Client: The target is a 4Fe-4S ferredoxin-type domain-containing protein from Eubacteriales: MKNDFRGNCVYCGHCQPCPSEIDIATVNKYMDIARLTPEHVPPSIKSHYQNLLHRGDECIGCRSCEKRCPFGVPVIENMAEASRVFGMGGNKASAE

My starting antibody Fv, numbered sequentially along each chain, is: VH: QVQLQQPGAELVKPGASVKLSCKASGYTLDFIHIHWVKQRPGRGLEWIGRIQTFSDYRAYNEKFKSKATLTVDKPSSTAYMALSSLTSADSAVYYCARTWDITEPGIAYWGQGTTLTVSS VL: QAVVTQESALTTSPGETVTLTCRSSTGALTEDDNVNWVQEKPDHLFTGLIGGTSDRIPGVPARFSGSLIGDKAALTITGGQTEDEAIYFCALEGGNYMVFGGGTKLTVL

Modelled complex:
């Protein structure tokens, strides 16, 4: 396991606002959990992600969050990875 | 190096549908956004929508939600925009454009555009 | 929906600095907003310049910079060149929208 903590989210919320209204800290938290067991992502975490109002695939890549983050978190990459790992989810109000 | 190839022209009749293609050259359509833009003389540029190549997520300008459908075919590295129920108001140049990658903001590379003419 | 407004035309000379502006009808543009800049040269040749208001797209010459000036977004060309003669569009981008301005025709004499 790599022990370089640069680029790690501390869930502080200073990255907001997001133009897609993504709860970035929560998505990052779910990704941190998924990375602990990549061959077996807990179904409960996948379900929690899929129930978010705005999910990682809604990221427009504007980098506003990364400019605000003092810890160098690669938020855009995390949003893309979340969409790959957790999928788009079930019924949603967002564009499809 | 980074090319988006679009057909130069399409001629279609009113009421028909058309599927405009946008082929990536020399790379796969992974981890980018593809935008579609309409240009008419005197009307400027109108954003139609975007599609994410890694999730099939699509966002549309409200004006075009019943007109346009965006898709990506990853094996052929081709993005498509289908336009339905064509009228003369749909005659325009249509561009596909892409981001550099998902981590770089901005609409980096544009196709040459397809001139769509809707005429009896 | 927002109306995005740009100067219709500007003239500059080689070596001079010129600033193009982009204004939204919905209010002041701030660091929470995201503005793209795109160059159109003759025969529909479009090239992206700036994204996220100030981020230069890789490969774009350093003379192009994006910023906020007052309540507007701005594209500054420092030391303009004759090949910079083009139409420049700004676009205000949000989560599910993008609105282009009318474009500024820059003439380089």
């Amino acid at each position: 396991m790599k022990n370089d903590f640069r680029g790690n989210c501390v869930y502080c919320g200073h990255c907001q606002p997001c133009p897609s209204e993504i709860d970035i800290a929560t998505v990052n938290k779910y990704m941190d959990i998924a990375r602990l067991t990549p061959e077996h992502v807990p179904p409960s975490i996948k379900s929690h992600y899929q129930n978010l109002l705005h999910r990682g695939d809604e990221c427009i890549g504007c980098r506003s969050c990364e400019k605000r983050c003092p810890f160098g978190v690669p938020v855009i990459e995390n949003m893309a990875e979340a969409s790959r790992v957790f999928g788009m989810g079930g019924n949603k109000a967002s564009a499809e | 190096q980074v090319q988006l190839q679009q057909p130069g022209a399409e001629l279609v009749k009113p009421g028909a549908s058309v599927k405009l293609s946008c082929k990536a050259s020399g790379y796969t359509l992974d981890f980018i956004h593809i935008h579609w833009v309409k240009q008419r003389p005197g009307r400027g540029l109108e954003w139609i929508g975007r599609i994410q190549t890694f999730s099939d997520y699509r966002a549309y300008n409200e004006k075009f939600k019943s007109k346009a459908t965006l898709t990506v075919d990853k094996p052929s590295s081709t993005a498509y925009m289908a336009l339905s129920s064509l009228t003369s108001a749909d005659s325009a140049v249509y561009y596909c454009a892409r981001t550099w990658d998902i981590t770089e903001p901005g609409i980096a590379y544009w196709g040459q555009g397809t001139t769509l003419t809707v005429s009896s | 929906q927002a109306v995005v407004t740009q100067e219709s035309a500007l003239t500059t000379s080689p070596g001079e600095t010129v600033t193009l502006t982009c204004r939204s009808s919905t209010g002041a543009l701030t660091e929470d907003d995201n503005v793209n800049w795109v160059q159109e040269k003759p025969d529909h040749l479009f090239t992206g310049l700036i994204g996220g208001t100030s981020d230069r797209i890789p490969g774009v010459p350093a003379r192009f910079s994006g910023s906020l000036i007052g309540d507007k977004a701005a594209l500054t060309i420092t030391g303009g060149q004759t090949e910079d003669e083009a139409i420049y569009f700004c676009a205000l981008e949000g989560g599910n929208y993008m609105v282009f301005g009318g474009g500024t025709k820059l003439t380089v004499l």

Consultant: All structures and outcomes here come from comparing computed models, not from measurements.

Client: Is the interaction likely to be reinforced by H:Phe54Met/L:Asp32Gly/L:Gly94Arg/L:Gly95Leu, where H: and L: mark the antibody's heavy and light chains?

Consultant: No, it is predicted to stay about the same, so the starting design stands. L:Arg94 and L:Leu95 add packing against target Pro19, Ser20 and Glu58, but L:Gly32 gives up a salt bridge to target Arg68. These changes may cancel.

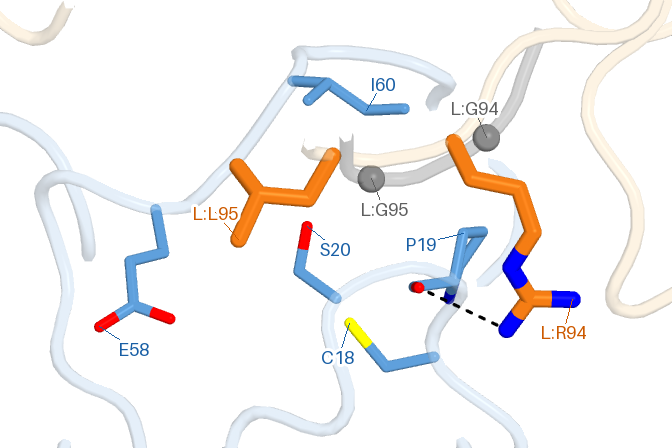
L:Gly94Arg/L:Gly95Leu near target Pro19, Ser20 and Glu58, with old side chains gray, new ones orange and target residues blue. Throughout, dashed lines are the polar contacts of just the one model drawn; the description keeps to bonds found in a majority of the models.

Client: Should I prioritize H:Phe54Leu?

Consultant: Yes, predicted binding rises, making this the best design so far. Phenylalanine rests on target Ala80, whereas leucine meets Ser83 and Arg84 further along that helix. H:Asn-free polar contacts shift too: H:Gln52 loses its hydrogen bonds to the target backbone, while H:Asp30 gains a salt bridge to target Arg84. The smaller side chain may let the loops settle better.

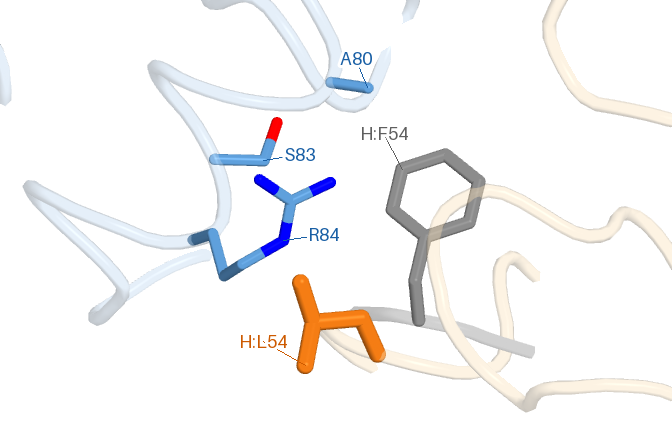
H:Phe54Leu beside target Ala80, Ser83 and Arg84.

Client: How would you describe the impact of H:Phe31Ala?

Consultant: Negligible in the predictions, so it isn't kept. Alanine loses the ring's packing against target Asp57, Met79, Ala80 and Ser83, and the H:Asp30 salt bridge disappears. The contacts don't explain why this costs so little.

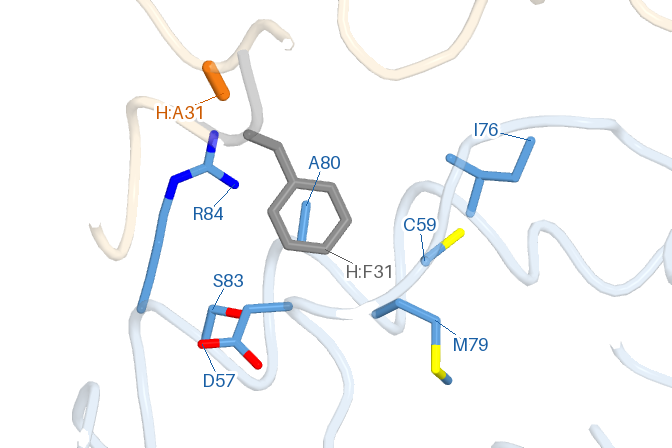
H:Phe31Ala among target Asp57, Met79, Ala80 and Ser83.

Client: How does L:Gly94Val look for binding?

Consultant: Poor; modelled binding deteriorates, and glycine stays. Glycine grazes target Pro19 and Ile60, while valine finds no lasting contact and neighboring L:Glu93 comes off Ile60. A branched side chain may distort this loop.

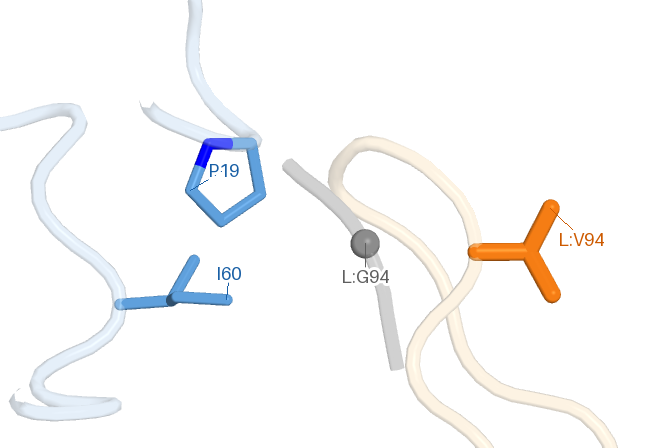
L:Gly94Val near target Pro19 and Ile60.

Client: Is H:Pro105Phe likely to reinforce the interaction?

Consultant: No, it is expected to undermine it. Proline sits against target Cys62. Phenylalanine contacts target Gly61 and Arg63 instead, but the H:Thr103 backbone loses its hydrogen bond to Arg63. Proline, which stays, may hold CDR-H3 in a useful shape.

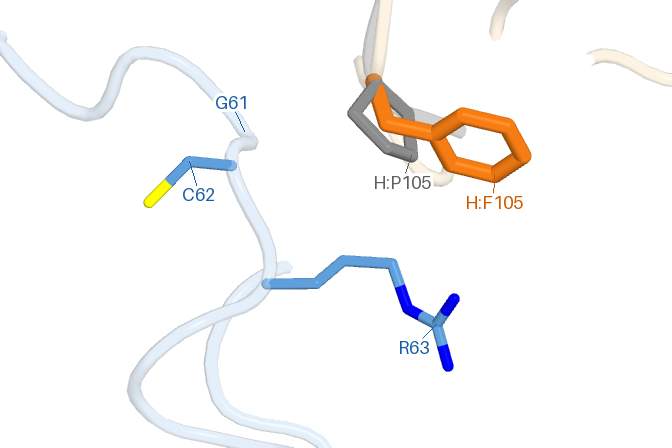
H:Pro105Phe beside target Gly61, Cys62 and Arg63.

Client: Does H:Arg50Ser deserve priority?

Consultant: No, predicted binding falls, so keep arginine. It only brushes target Glu58 and Ile60, but serine makes no stable contact, and H:Phe31, H:Leu54 and H:Tyr57 each lose some packing. The long, positive side chain may support this region opposite the target's acidic Asp57 and Glu58.

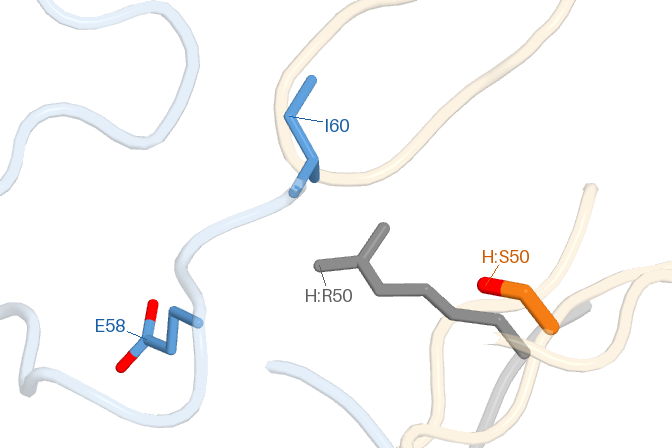
H:Arg50Ser near target Glu58 and Ile60.

Client: What impact does H:Phe31Tyr have?

Consultant: A negligible one is predicted, and phenylalanine stays. Tyrosine retains only target Ala80 among the ring's packing partners. Together with the alanine variant, this suggests a tolerant position.

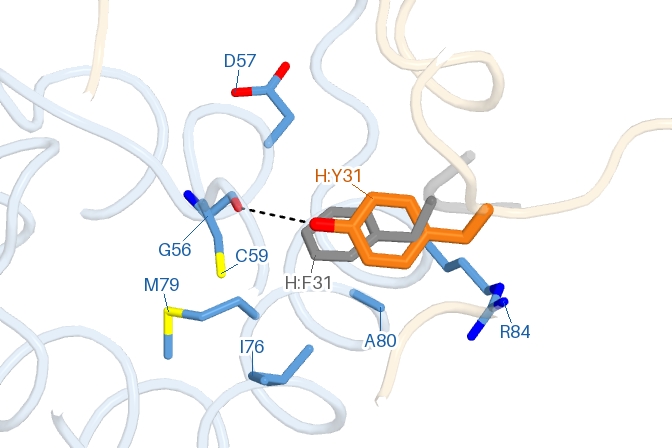
H:Phe31Tyr among target Asp57, Met79 and Ala80.

Client: How does H:Gln52Asn look?

Consultant: Promising: computed binding improves, and it becomes the best design so far. Glutamine simply lies against target Asp57, whereas asparagine hydrogen-bonds to that residue's backbone. The shorter side chain probably positions its amide better. L:Asn34 also regains a hydrogen bond to target Ser64.

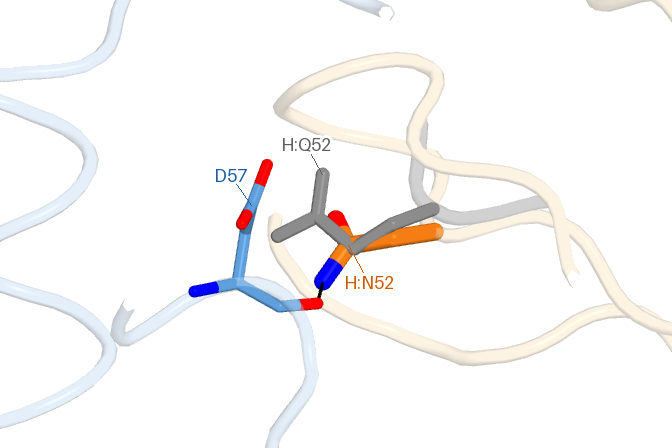
H:Gln52Asn beside target Asp57.

Client: Would L:Gly95Asp reinforce the interaction?

Consultant: No, the prediction is a weaker one, so it is dropped. Glycine makes a backbone hydrogen bond with target Pro19. Aspartate bonds to target Ser20 instead and brings its negative charge close to target Glu58, where repulsion plausibly outweighs the gain.

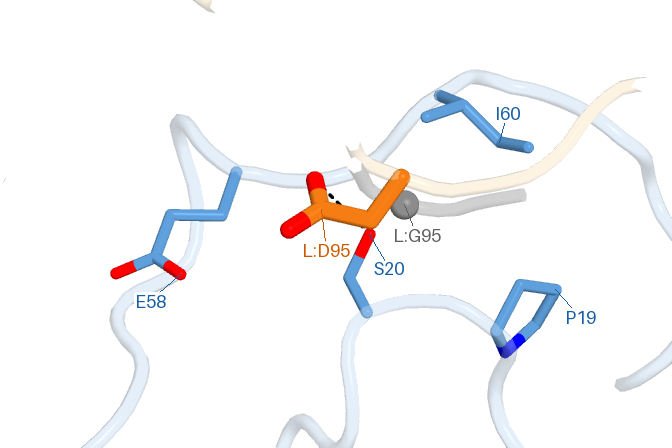
L:Gly95Asp near target Pro19, Ser20 and Glu58.

Client: Should I prioritize H:Phe31Val/H:Ser55Ile/H:Asp56Asn/L:Gly95Phe?

Consultant: No, set it aside; predicted binding falls sharply. This variant cannot be placed reliably on the target, so its contacts are unknown. Isoleucine lacks the hydroxyl that H:Ser55 offers target Asp57, but no single replacement can be blamed.

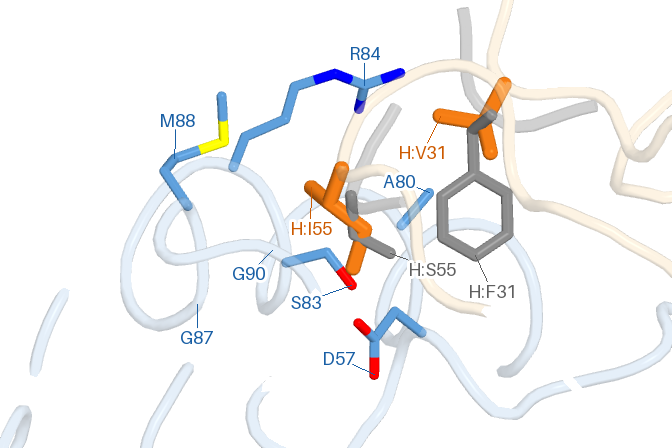
H:Phe31Val/H:Ser55Ile, overlaid on the earlier design's pose, near target Asp57, Ala80 and Gly90.

Client: How would you describe the impact of H:Phe31Tyr/H:Ser55Tyr/L:Ser54Asp/L:Asp55Glu?

Consultant: Strongly negative in the models, so none is kept. L:Asp54 adds a salt bridge to target Lys67, and L:Glu55 preserves those to Arg63 and Lys67. However, H:Tyr55 loses serine's hydrogen bonds to target Asp57 and Gly90, and H:Asp30 and H:Arg50 lose polar contacts too. Both variants that enlarge H:Ser55 fare badly, suggesting it needs to be small, though neither isolates it.

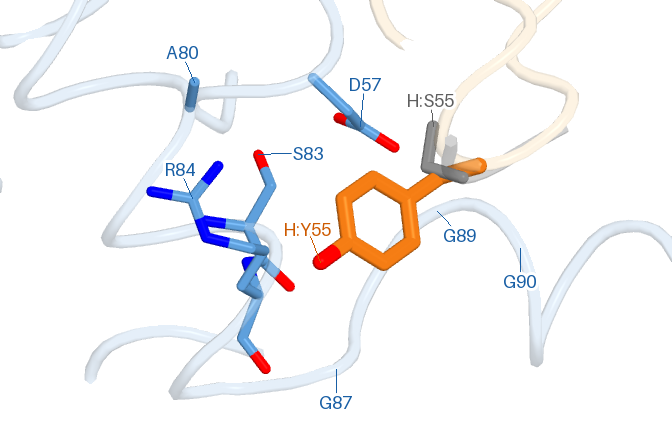
H:Ser55Tyr near target Asp57, Ser83 and Gly90.

Client: How does H:Asp56Gly look?

Consultant: Unremarkable, with predicted binding about unchanged, so it isn't adopted. Aspartate skims target Gly90, and glycine skims target Ala93 and Ser94, so little seems to be at stake.

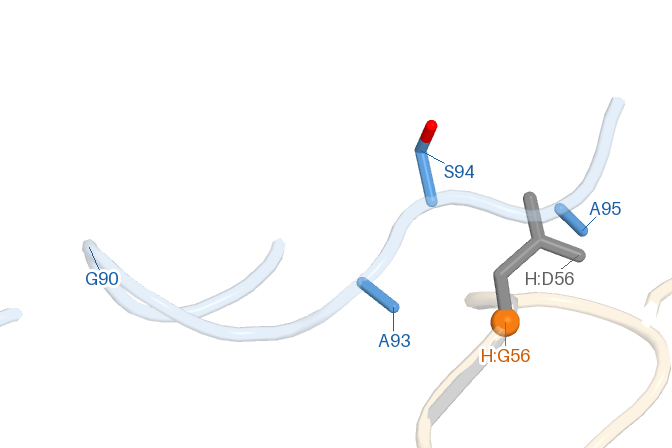
H:Asp56Gly near target Gly90, Ala93 and Ser94.

Client: Is H:Asp56Val likely to reinforce the interaction?

Consultant: No, it is expected to leave it much as is, and aspartate stays. Valine makes no consistent target contact, again suggesting a peripheral position.

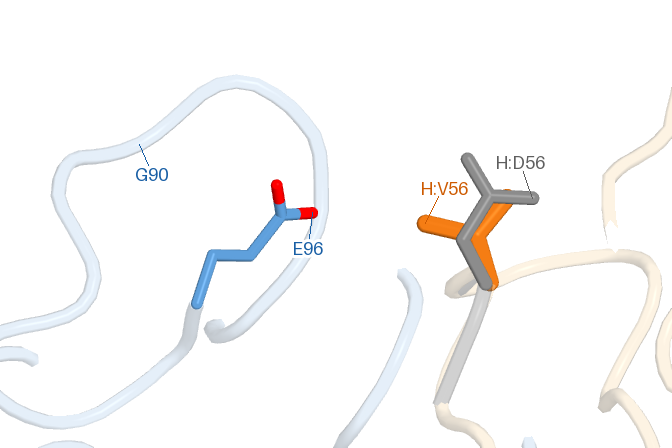
H:Asp56Val with target Gly90 and Glu96.

Client: Should I prioritize H:Tyr57Trp/H:Thr99Pro/H:Glu104Thr/L:Asn96Ile?

Consultant: Yes, predicted binding rises, and all four enter the best design so far. Tryptophan keeps tyrosine's packing against target Asp57 and Glu58, and its larger ring also reaches Ala93, Ser94 and Ala95. L:Ile96 adds nonpolar contact with that same Ala95. H:Thr104 gives up a salt bridge to target Arg63, while H:Pro99, like the threonine before it, has no lasting target contact. Broader packing may explain the gain, but the credit belongs to the set.

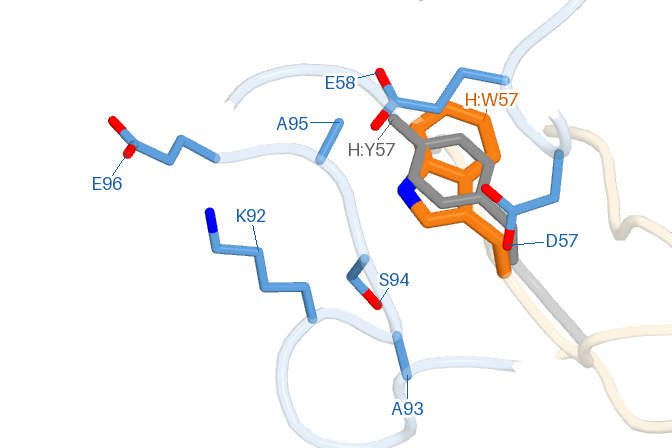
H:Tyr57Trp among target Asp57, Glu58, Ala93, Ser94 and Ala95.

Client: What is the impact of H:Pro105Gln?

Consultant: Negative, by prediction, so proline stays. Glutamine keeps the packing against target Cys62 and Arg63 and adds a hydrogen bond to the Cys62 backbone. Yet H:Arg50 loses its bond to target Glu58, and H:Leu54 leaves target Arg84. As with phenylalanine, losing proline's rigidity may cost more than a new bond supplies.

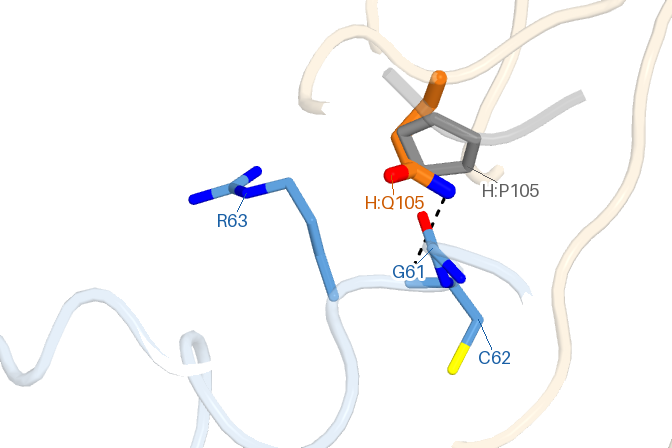
H:Pro105Gln beside target Gly61, Cys62 and Arg63.

Client: Which design is best overall?

Consultant: The one with H:Gln52Asn/H:Phe54Leu/H:Tyr57Trp/H:Thr99Pro/H:Glu104Thr/L:Asn96Ile. It is predicted to bind far better than the start, with a confidently modelled interface: VH: QVQLQQPGAELVKPGASVKLSCKASGYTLDFIHIHWVKQRPGRGLEWIGRINTLSDWRAYNEKFKSKATLTVDKPSSTAYMALSSLTSADSAVYYCARPWDITTPGIAYWGQGTTLTVSS VL: QAVVTQESALTTSPGETVTLTCRSSTGALTEDDNVNWVQEKPDHLFTGLIGGTSDRIPGVPARFSGSLIGDKAALTITGGQTEDEAIYFCALEGGIYMVFGGGTKLTVL

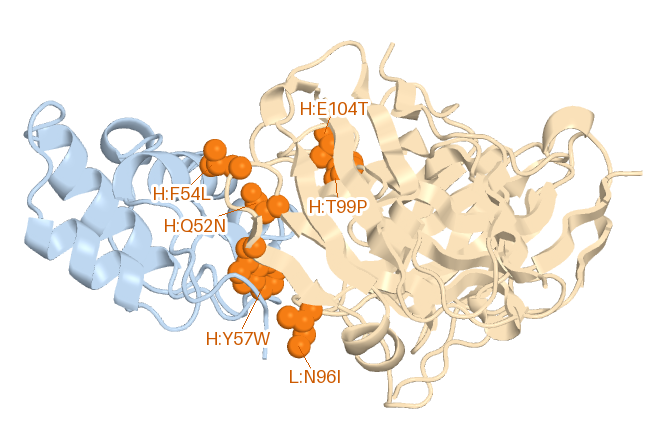
The final complex, with the target pale blue, the binder pale orange and changed side chains as orange spheres.

Client: What does this target want from a binder?

Consultant: The predictions favor hydrogen-bonding side chains around target Asp57 and Glu58: long, positive H:Arg50 with short H:Asn52 and H:Ser55. They favor leucine at H:54 against target Ser83 and Arg84, and rigid H:Pro105 against target Cys62 and Arg63. Aromatic H:Trp57 and nonpolar L:Ile96 cover the area around target Ala95, though their benefit is seen only in combination. Acidic side chains meet the target's basic ones: H:Asp30 pairs with Arg84, L:Asp32 with Arg68, and L:Asp55 with Arg63 and Lys67.

H:31 and H:56 appear tolerant. The predictions argue against valine at L:94, negative charge at L:95, serine at H:50, replacing H:Pro105 and, less certainly, bulk at H:55.